# Mutating an antibody against a 5-hydroxyisourate hydrolase-like protein

The target is 5-hydroxyisourate hydrolase-like isoform X2 from Acipenseroidei. The site lies mostly on its beta strands, and the binder is an antibody Fv.

Target sequence: MTLETMTQVHRSPLTTHVLNTARGAPAANLALSLYRLEGPPNLQEWRPLTCGVTNSDGRCPDLVSPETFTAGMYKMRFETGDYWNKLGETSFYPYVEIAFNIIDPSQKYHIPLLLSQFSYSTYRGS

Starting antibody: VH: EVQLVESGGGLVQPGGSLRLSCAASGFTFSEAEMSWVRQAPGKGPEWVANIGARSGRAHYVDSVKGRFTISRDNAKNSLYLQMNSLRAEDTAVYYCARDDTHKFAFDYWGQGTLVTVSS VL: DIQMTQSPSSLSASVGDRVTVTCRASEFIGNNLNWYQQKPGKAPKVLIYAAAMLLSGVPSRFSGSGSGTDFTLTISSLQPEDFATYYCQQWTPDGSTFGQGTKLEIK

Computed backbone of the complex, before any changes:
């Protein structure tokens, strides 16, 4: 890592953390993707922005950069069905999508996912 | 079953034009992003262009900007690529592909149509 | 543009061998990397997305690993039907980049 690139690598204003509450552990190796709603009012669609996989701590760093993070409606999609299937179990939820509004993109936003086979919850942190 | 069938390839001189078509079936075409991907003989694939499902917003690889136009007709379940000012380096098999915007991959491809640009 | 460099360019192996193919991105791409298989005369077919996630119907002998800039596709026990060219690919909303390919020949 050269000095000229250090300031951007770990500064994502949008973060997540996936916790497997049924096992009391981070949900590692869970695929996720991020979208922004774009287009005129009658032709809006979810533009895909990035994808990733949660690490051993259940996190996915570097989802967006501060330079490209703008106000708007976003959605995170979590591939929870695939996650549970790899663990030899079946999820009631084939996937989870969490939509949220960003009014001030200069702030930090934390959108976690707490999940079990039959339940999930989220909240807004920072 | 998802099917993508390309047509319109052929032999053309440099500077000429061709219009490729792709007929789609087996899925809700109007809800899917679509791409053209080409593969020159003996080379790896190269993404050429994509188009949004509803917005019609298009993106192009730099080498074709200003020369190629991607379009779609959702009523006809059809994707198009208008290719103008063709060059020898545009010679390739052109594939119609569906963008899986959940997995960020091309999940279905047609069999391709050959475009040969030669004098 | 991000460049994707695969290694080796070609490789010969026997049925039952463990085979490893690598892909290096010219800049950090996180987990945003796919692996495709292409048999002669056919279009490519995606096997793995997000570096390590197998598509439904893909045999479990295929696996992917890596993150950042260095990625690996592994076939744990090579089968005759695995003769093909393999490509890594980074997908972005503004475009995609494929590696140059690795041709796998079965002895």
């Amino acid at each position: 890592m050269t000095l000229e690139t250090m300031t951007q690598v770990h500064r994502s204003p949008l973060t997540t953390h996936v916790l497997n509450t049924a096992r009391g552990a981070p949900a590692a190796n869970l695929a996720l993707s991020l979208y922004r709603l774009e287009g005129p009012p009658n032709l809006q669609e979810w533009r895909p922005l990035t994808c990733g996989v949660t690490n051993s701590d259940g996190r996915c760093p570097d989802l967006v950069s501060p330079e490209t993070f703008t106000a708007g409606m976003y959605k995170m999609r979590f591939e929870t069905g695939d996650y549970w299937n790899k663990l030899g179990e079946t999820s009631f939820y084939p996937y989870v999508e969490i939509a949220f509004n960003i009014i001030d993109p200069s702030q930090k936003y934390h959108i976690p996912l707490l999940l079990s086979q039959f339940s999930y919850s989220t909240y807004r942190g920072s | 079953e998802v099917q993508l069938v390309e047509s319109g390839g052929g032999l053309v001189q440099p500077g000429g034009s061709l219009r490729l078509s792709c007929a789609a079936s087996g899925f809700t075409f109007s809800e899917a992003e679509m791409s053209w991907v080409r593969q020159a003989p003996g080379k790896g694939p190269e993404w050429v262009a994509n188009i949004g499902a509803r917005s019609g917003r298009a993106h192009y690889v730099d080498s074709v900007k200003g020369r190629f136009t991607i379009s779609r007709d959702n009523a006809k379940n059809s994707l198009y690529l208008q290719m103008n000012s063709l060059r020898a380096e545009d010679t390739a098999v052109y594939y119609c592909a569906r963008d899986d915007t959940h997995k960020f991959a091309f999940d279905y491809w047609g069999q391709g149509t050959l475009v040969t640009v030669s004098s | 543009d991000i460049q994707m460099t695969q290694s080796p360019s070609s490789l010969s192996a026997s049925v039952g061998d463990r085979v490893t193919v690598t892909c290096r991105a010219s800049e950090f791409i996180g987990n945003n990397l796919n692996w495709y298989q292409q048999k002669p005369g056919k279009a490519p077919k995606v096997l793995i997305y997000a570096a390590a996630m197998l598509l439904s119907g893909v045999p479990s002998r295929f696996s992917g690993s890596g993150s950042g800039t260095d990625f690996t596709l592994t076939i744990s026990s090579l089968q005759p039907e695995d003769f093909a060219t393999y490509y890594c690919q980074q997908w972005t909303p503004d475009g995609s980049t494929f590696g140059q390919g690795t041709k796998l020949e079965i002895k």

Numbering is sequential along each chain and follows no antibody scheme. The site centres on target residues Glu45 to Val53, including charged Arg47 and nonpolar Pro48, with target Ser33 and Tyr35 nearby.

All structures and outcomes are computed rather than measured, with a structure prediction model scoring each variant's interface. Each variant is made from, and compared with, the best design so far, called the reference.

## Light-chain p.Pro93Ala

What does alanine do in place of this CDR-L3 proline?

Result: The variant is about level by the score and is not kept. Proline rests on target Pro48, whereas alanine touches target Leu49 and hydrogen-bonds through its backbone to target Arg47. Light-chain Trp91 also leaves target Pro48, so gains and losses may cancel.

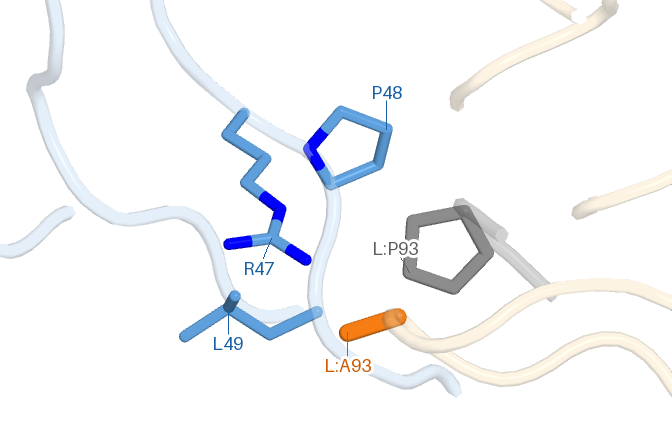
Light-chain p.Pro93Ala, with the old side chain gray, the new one orange, and target Arg47, Pro48 and Leu49 blue. The close-ups each come from a single predicted structure, whose polar contacts are dashed; the description keeps to bonds found in a majority of the models.

## Light-chain p.Asn32Arg

How does a long, positive side chain fare in CDR-L1?

Result: By the score it is comparable, and the reference stands. Asparagine only grazes target Cys51. Arginine lies against target Thr50 and Cys51 and hydrogen-bonds to the former, without evident benefit.

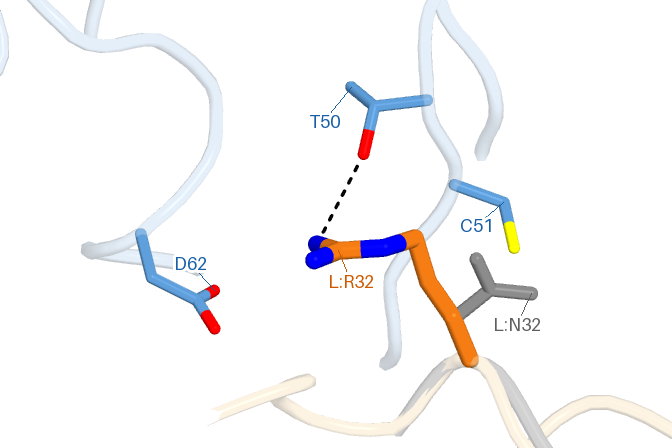
Light-chain p.Asn32Arg beside target Thr50, Cys51 and Asp62.

## Heavy-chain p.Phe104Tyr

What if this CDR-H3 ring carries a hydroxyl?

Result: The variant is far inferior by the score. Tyrosine keeps phenylalanine's contacts with target Ser33, Tyr35, Pro48 and Cys51 and adds a hydrogen bond to Tyr35, but loses Thr50. Heavy-chain Thr101 also comes off target Pro48, suggesting that the hydroxyl crowds the loop.

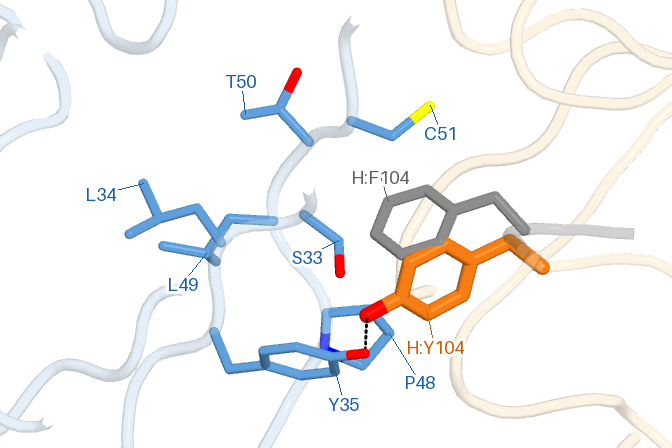
Heavy-chain p.Phe104Tyr among target Ser33, Tyr35, Pro48, Thr50 and Cys51.

## Light-chain p.Ala52Gly

Does removing a methyl group from CDR-L2 matter?

Result: The score is essentially unchanged, so alanine stays. Neither residue makes lasting contact with the target, which probably explains the indifference.

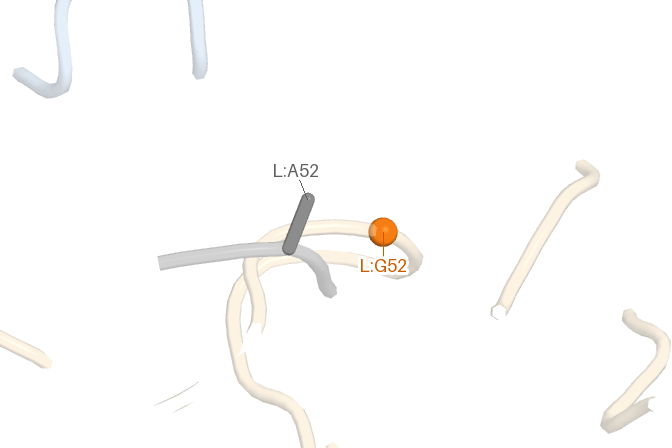
Light-chain p.Ala52Gly, with no target residue near enough to draw.

## Heavy-chain p.Phe104Val

What happens when valine replaces the CDR-H3 ring?

Result: Superior by the score, this variant becomes the reference. Of the ring's broad footprint, valine keeps only target Pro48, which heavy-chain Thr101 leaves. Light-chain Trp91 gains target Thr50 and Cys51, while heavy-chain Arg57 nears the like-charged target Arg47. A smaller side chain may let neighbouring loops settle against the strand.

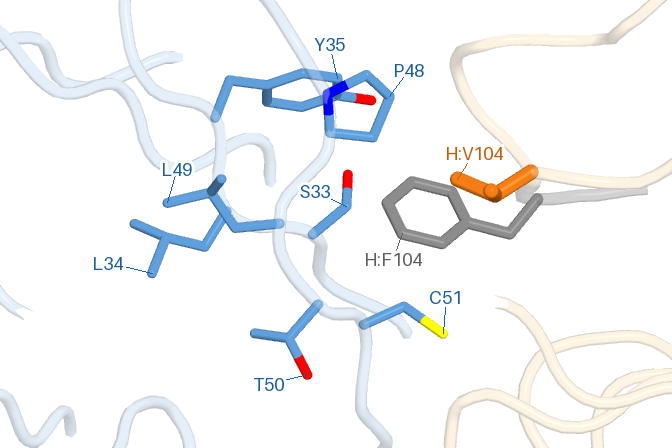
Heavy-chain p.Phe104Val among target Ser33, Tyr35, Pro48, Thr50 and Cys51.

## Heavy-chain p.Gly52Ala

Does adding a methyl group to CDR-H2 matter?

Result: The variant is superior by the score and is carried forward. Both residues merely brush target Glu45, so the effect looks indirect, perhaps through a stiffer loop. Heavy-chain Thr101 regains target Pro48, the heavy-chain His102 backbone bonds to target Ser33, and heavy-chain Lys103 forms a salt bridge with target Asp82. Heavy-chain Glu33 no longer sits close to the negative charge of target Glu45.

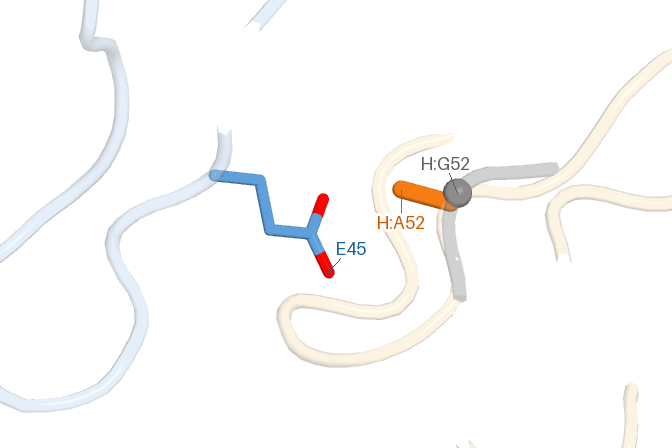
Heavy-chain p.Gly52Ala near target Glu45.

## Heavy-chain p.Thr101Trp

How does tryptophan fare at this CDR-H3 position?

Result: It is far inferior by the score. The backbone hydrogen bond to target Tyr35 survives, but the side chain trades target Pro48 for Trp46, and heavy-chain Lys103 loses its salt bridge. The bulky ring probably displaces the loop.

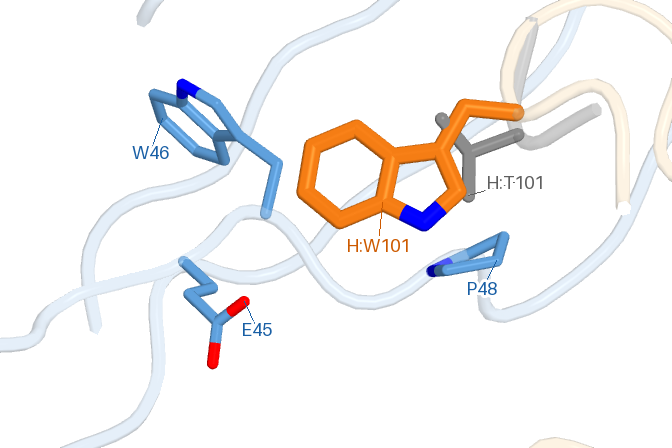
Heavy-chain p.Thr101Trp beside target Glu45, Trp46 and Pro48.

## Light-chain p.Asn32Ser and p.Pro93Thr

What do small hydroxyl side chains do in CDR-L1 and CDR-L3 together?

Result: The pair is markedly inferior by the score. In the current reference, light-chain Asn32 hydrogen-bonds to target Thr50 and the Cys51 backbone, which serine hardly reaches. Threonine keeps proline's backbone bond to target Arg47 and its Leu49 contact, but stops packing against Arg47. Heavy-chain Ala53 and Arg54 also lose backbone bonds to target Glu45. Neither mutation can be blamed alone.

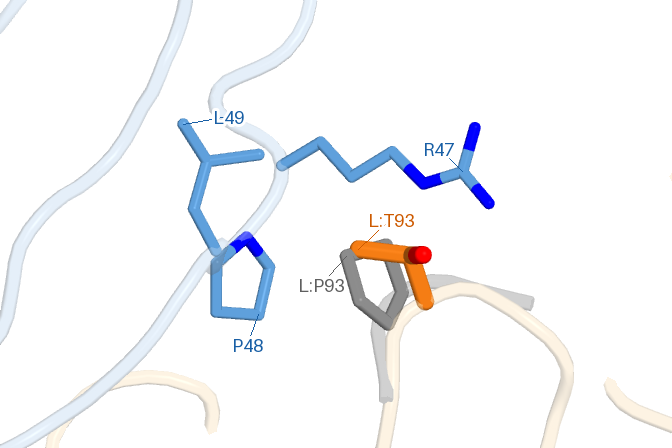
Light-chain p.Pro93Thr beside target Arg47, Pro48 and Leu49.

## Light-chain p.Tyr49Phe

What if this framework tyrosine sheds its hydroxyl?

Result: The variant is inferior by the score. Both rings rest on target Ala31, and the contacts do not explain the drop.

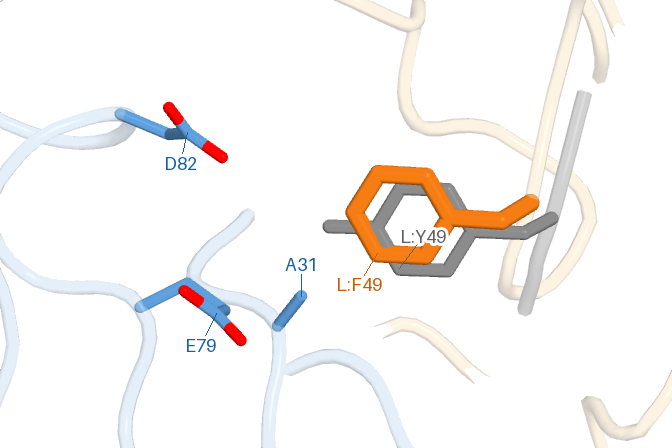
Light-chain p.Tyr49Phe near target Ala31, Glu79 and Asp82.

## Heavy-chain p.Arg54His and light-chain p.Asn32Ser

What follows from shortening a side chain in both CDR-H2 and CDR-L1?

Result: By the score, the combination is inferior. Arginine touches target Glu45 and bonds to it through the backbone, while histidine has no stable contact. Serine again gives up the hydrogen bonds to target Thr50 and Cys51. A new salt bridge from heavy-chain Arg57 to target Glu45 apparently cannot compensate, and each mutation's share is unknown.

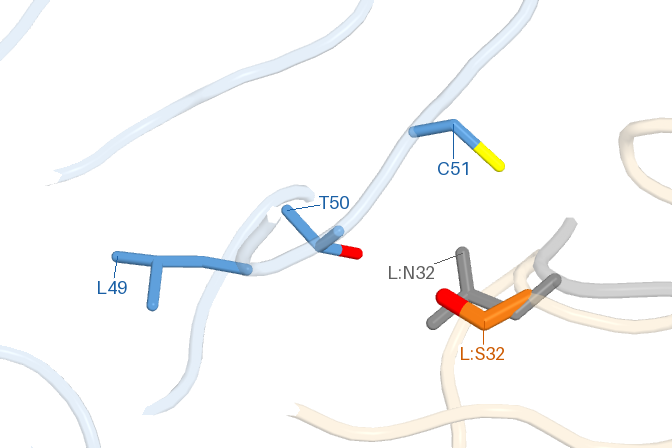
Light-chain p.Asn32Ser beside target Leu49, Thr50 and Cys51.

## Light-chain p.Asp94Glu

Does the length of this CDR-L3 acid matter?

Result: The two are roughly tied by the score, and aspartate stays. Either forms a salt bridge with target Arg47, suggesting that charge matters more than reach.

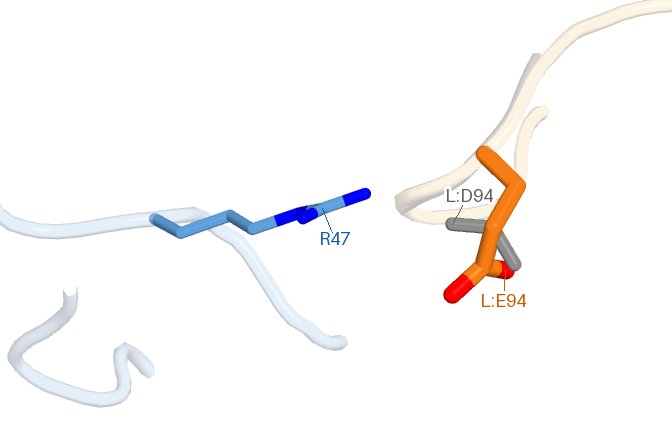
Light-chain p.Asp94Glu beside target Arg47.

## Light-chain p.Pro93Ser

How does serine compare with the CDR-L3 proline?

Result: Serine is inferior by the score. It retains the backbone bond and packing with target Arg47 but loses target Leu49. Since alanine is tolerated in the starting design, the cost may come from polarity more than from losing the ring.

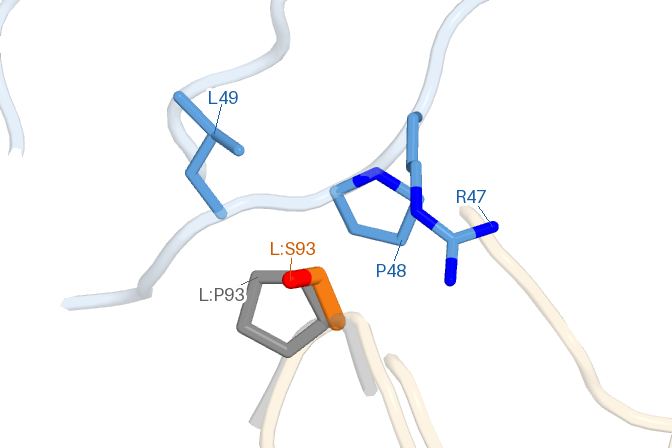
Light-chain p.Pro93Ser beside target Arg47, Pro48 and Leu49.

## Heavy-chain p.Ser55Thr

What does a branched side chain do here in CDR-H2?

Result: The variant is inferior by the score. To serine's backbone bond with target Glu45, threonine adds a side-chain bond and packing against target Leu43 and Glu45. However, heavy-chain Ala53 loses its own backbone bond to that glutamate, so branching may distort the loop.

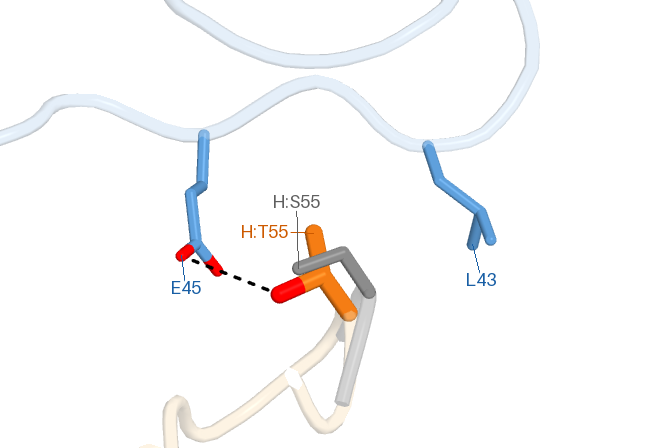
Heavy-chain p.Ser55Thr beside target Leu43 and Glu45.

## Light-chain p.Asn31Gln

What changes with a longer amide in CDR-L1?

Result: The score hardly moves, and asparagine stays. Glutamine keeps target Gly52, leaves Cys51 and bonds to the Val53 backbone. Heavy-chain CDR-H3 loses contacts with target Ser33, Pro48 and Asp82, possibly offsetting the new bond.

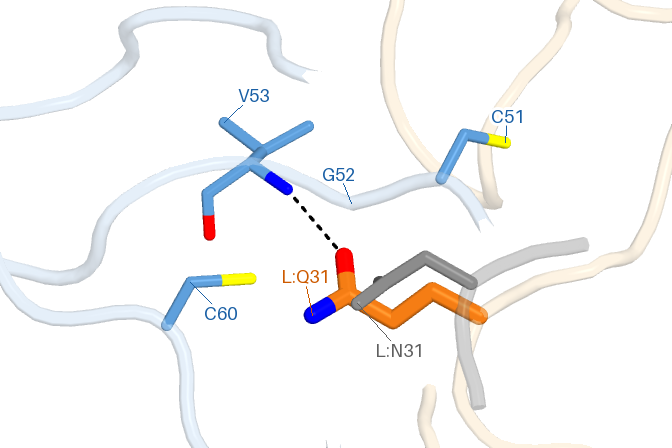
Light-chain p.Asn31Gln beside target Cys51, Gly52 and Val53.

## Heavy-chain p.Ser55Asn and light-chain p.Asn32Arg

How does an amide in CDR-H2 combine with arginine in CDR-L1?

Result: The pair is superior by the score and becomes the reference. Heavy-chain Asn55 keeps serine's backbone bond to target Glu45, adds hydrogen bonds to target Glu45 and the Glu38 backbone, and nestles against Leu43 and Glu45. An amide can both donate and accept hydrogen bonds, which may suit this polar patch.

Light-chain Arg32 lies against target Thr50 and Cys51 without asparagine's hydrogen bonds, and heavy-chain Arg57 now touches target Arg47. Light-chain p.Asn32Arg alone is neutral in the starting design, but that background differs, so the credit stays with the pair.

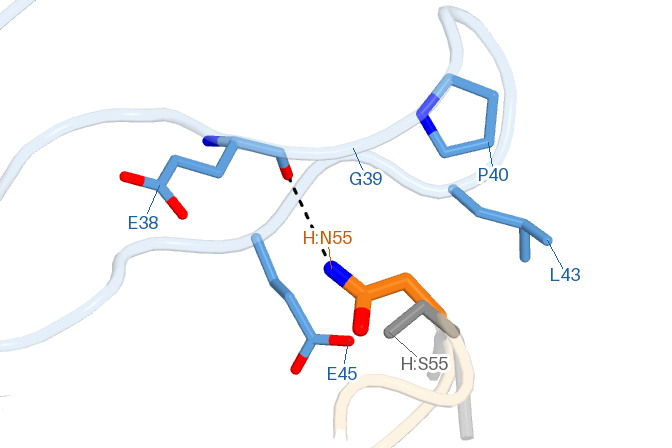
Heavy-chain p.Ser55Asn among target Glu38, Leu43 and Glu45.

## Heavy-chain p.Asn55Thr and p.Val104Phe

What if CDR-H2 takes threonine while phenylalanine returns to CDR-H3?

Result: This variant is far inferior by the score. Threonine holds target Glu45 but loses Glu38 and Leu43. Phenylalanine covers target Ser33, Tyr35 and Pro48, where valine now only skims Pro48. Heavy-chain Ala53 loses its bond to target Glu45, and heavy-chain Arg57 and His59 lose contacts with target Arg47. Earlier variants suggest that both mutations contribute.

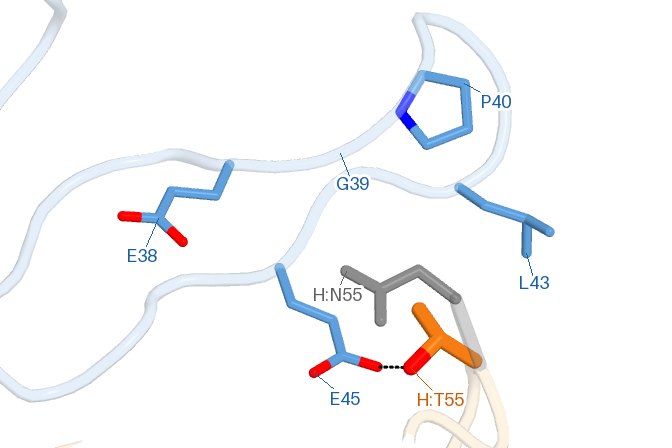
Heavy-chain p.Asn55Thr among target Glu38, Leu43 and Glu45.

## Heavy-chain p.Glu33Trp

What happens when an aromatic ring replaces this CDR-H1 acid?

Result: It is about equal by the score and is not adopted. Glutamate scarcely reaches target Trp46 and Pro48. Tryptophan spreads over target Glu45, Arg47 and Pro48 and hydrogen-bonds to Glu45, but heavy-chain Arg57 stops packing against target Arg47, perhaps an even trade.

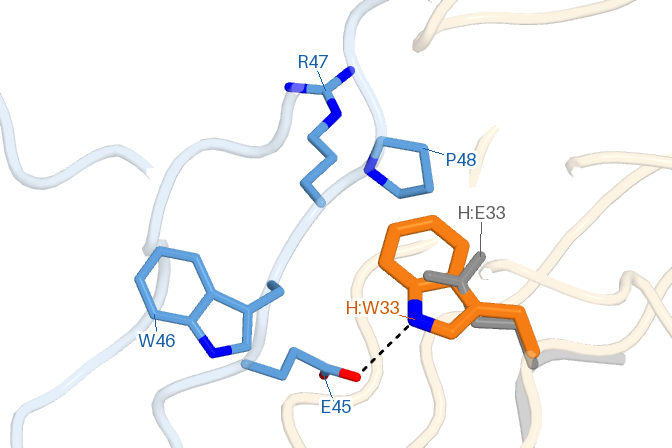
Heavy-chain p.Glu33Trp beside target Glu45, Trp46, Arg47 and Pro48.

## The final design

The best design carries heavy-chain p.Gly52Ala, p.Ser55Asn and p.Phe104Val with light-chain p.Asn32Arg. It is far superior to the start by the score, and its interface is predicted with confidence.

Final antibody: VH: EVQLVESGGGLVQPGGSLRLSCAASGFTFSEAEMSWVRQAPGKGPEWVANIAARNGRAHYVDSVKGRFTISRDNAKNSLYLQMNSLRAEDTAVYYCARDDTHKVAFDYWGQGTLVTVSS VL: DIQMTQSPSSLSASVGDRVTVTCRASEFIGNRLNWYQQKPGKAPKVLIYAAAMLLSGVPSRFSGSGSGTDFTLTISSLQPEDFATYYCQQWTPDGSTFGQGTKLEIK

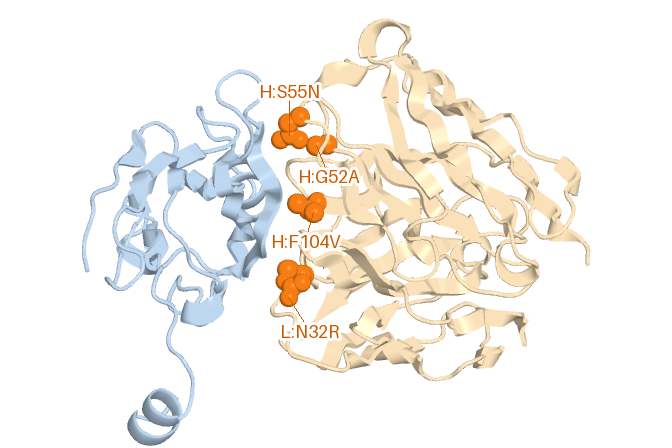
The final complex, with the target pale blue, the antibody pale orange and side chains that differ from the start as orange spheres.

## What this target wants from a binder

The predictions favor polar partners for target Glu45 and Arg47. The backbone of heavy-chain residues 53 to 55 holds the glutamate, with alanine at heavy-chain 52 and asparagine at 55, the latter tested only alongside light-chain Arg32. Heavy-chain His59 and either acid at light-chain 94 engage target Arg47.

Further along the strand they favor packing, supplied by light-chain Trp91, Pro93, Asn31, Arg32 and Met53, with light-chain Tyr49 on target Ala31. In heavy-chain CDR-H3, they prefer compact Thr101 and Val104, with the loop's backbone bonding to target Ser33 and Tyr35 and heavy-chain Lys103 pairing with target Asp82.

They disfavor aromatic bulk at heavy-chain 101 and 104, threonine at heavy-chain 55, serine at light-chain 93 and phenylalanine at light-chain 49. Light-chain Ser32 and Thr93 and heavy-chain His54 are suspect, though seen only in pairs. Extra contacts at one residue are a poor guide to predicted binding here: the favored side chains appear to be those that let neighbouring residues reach the target too.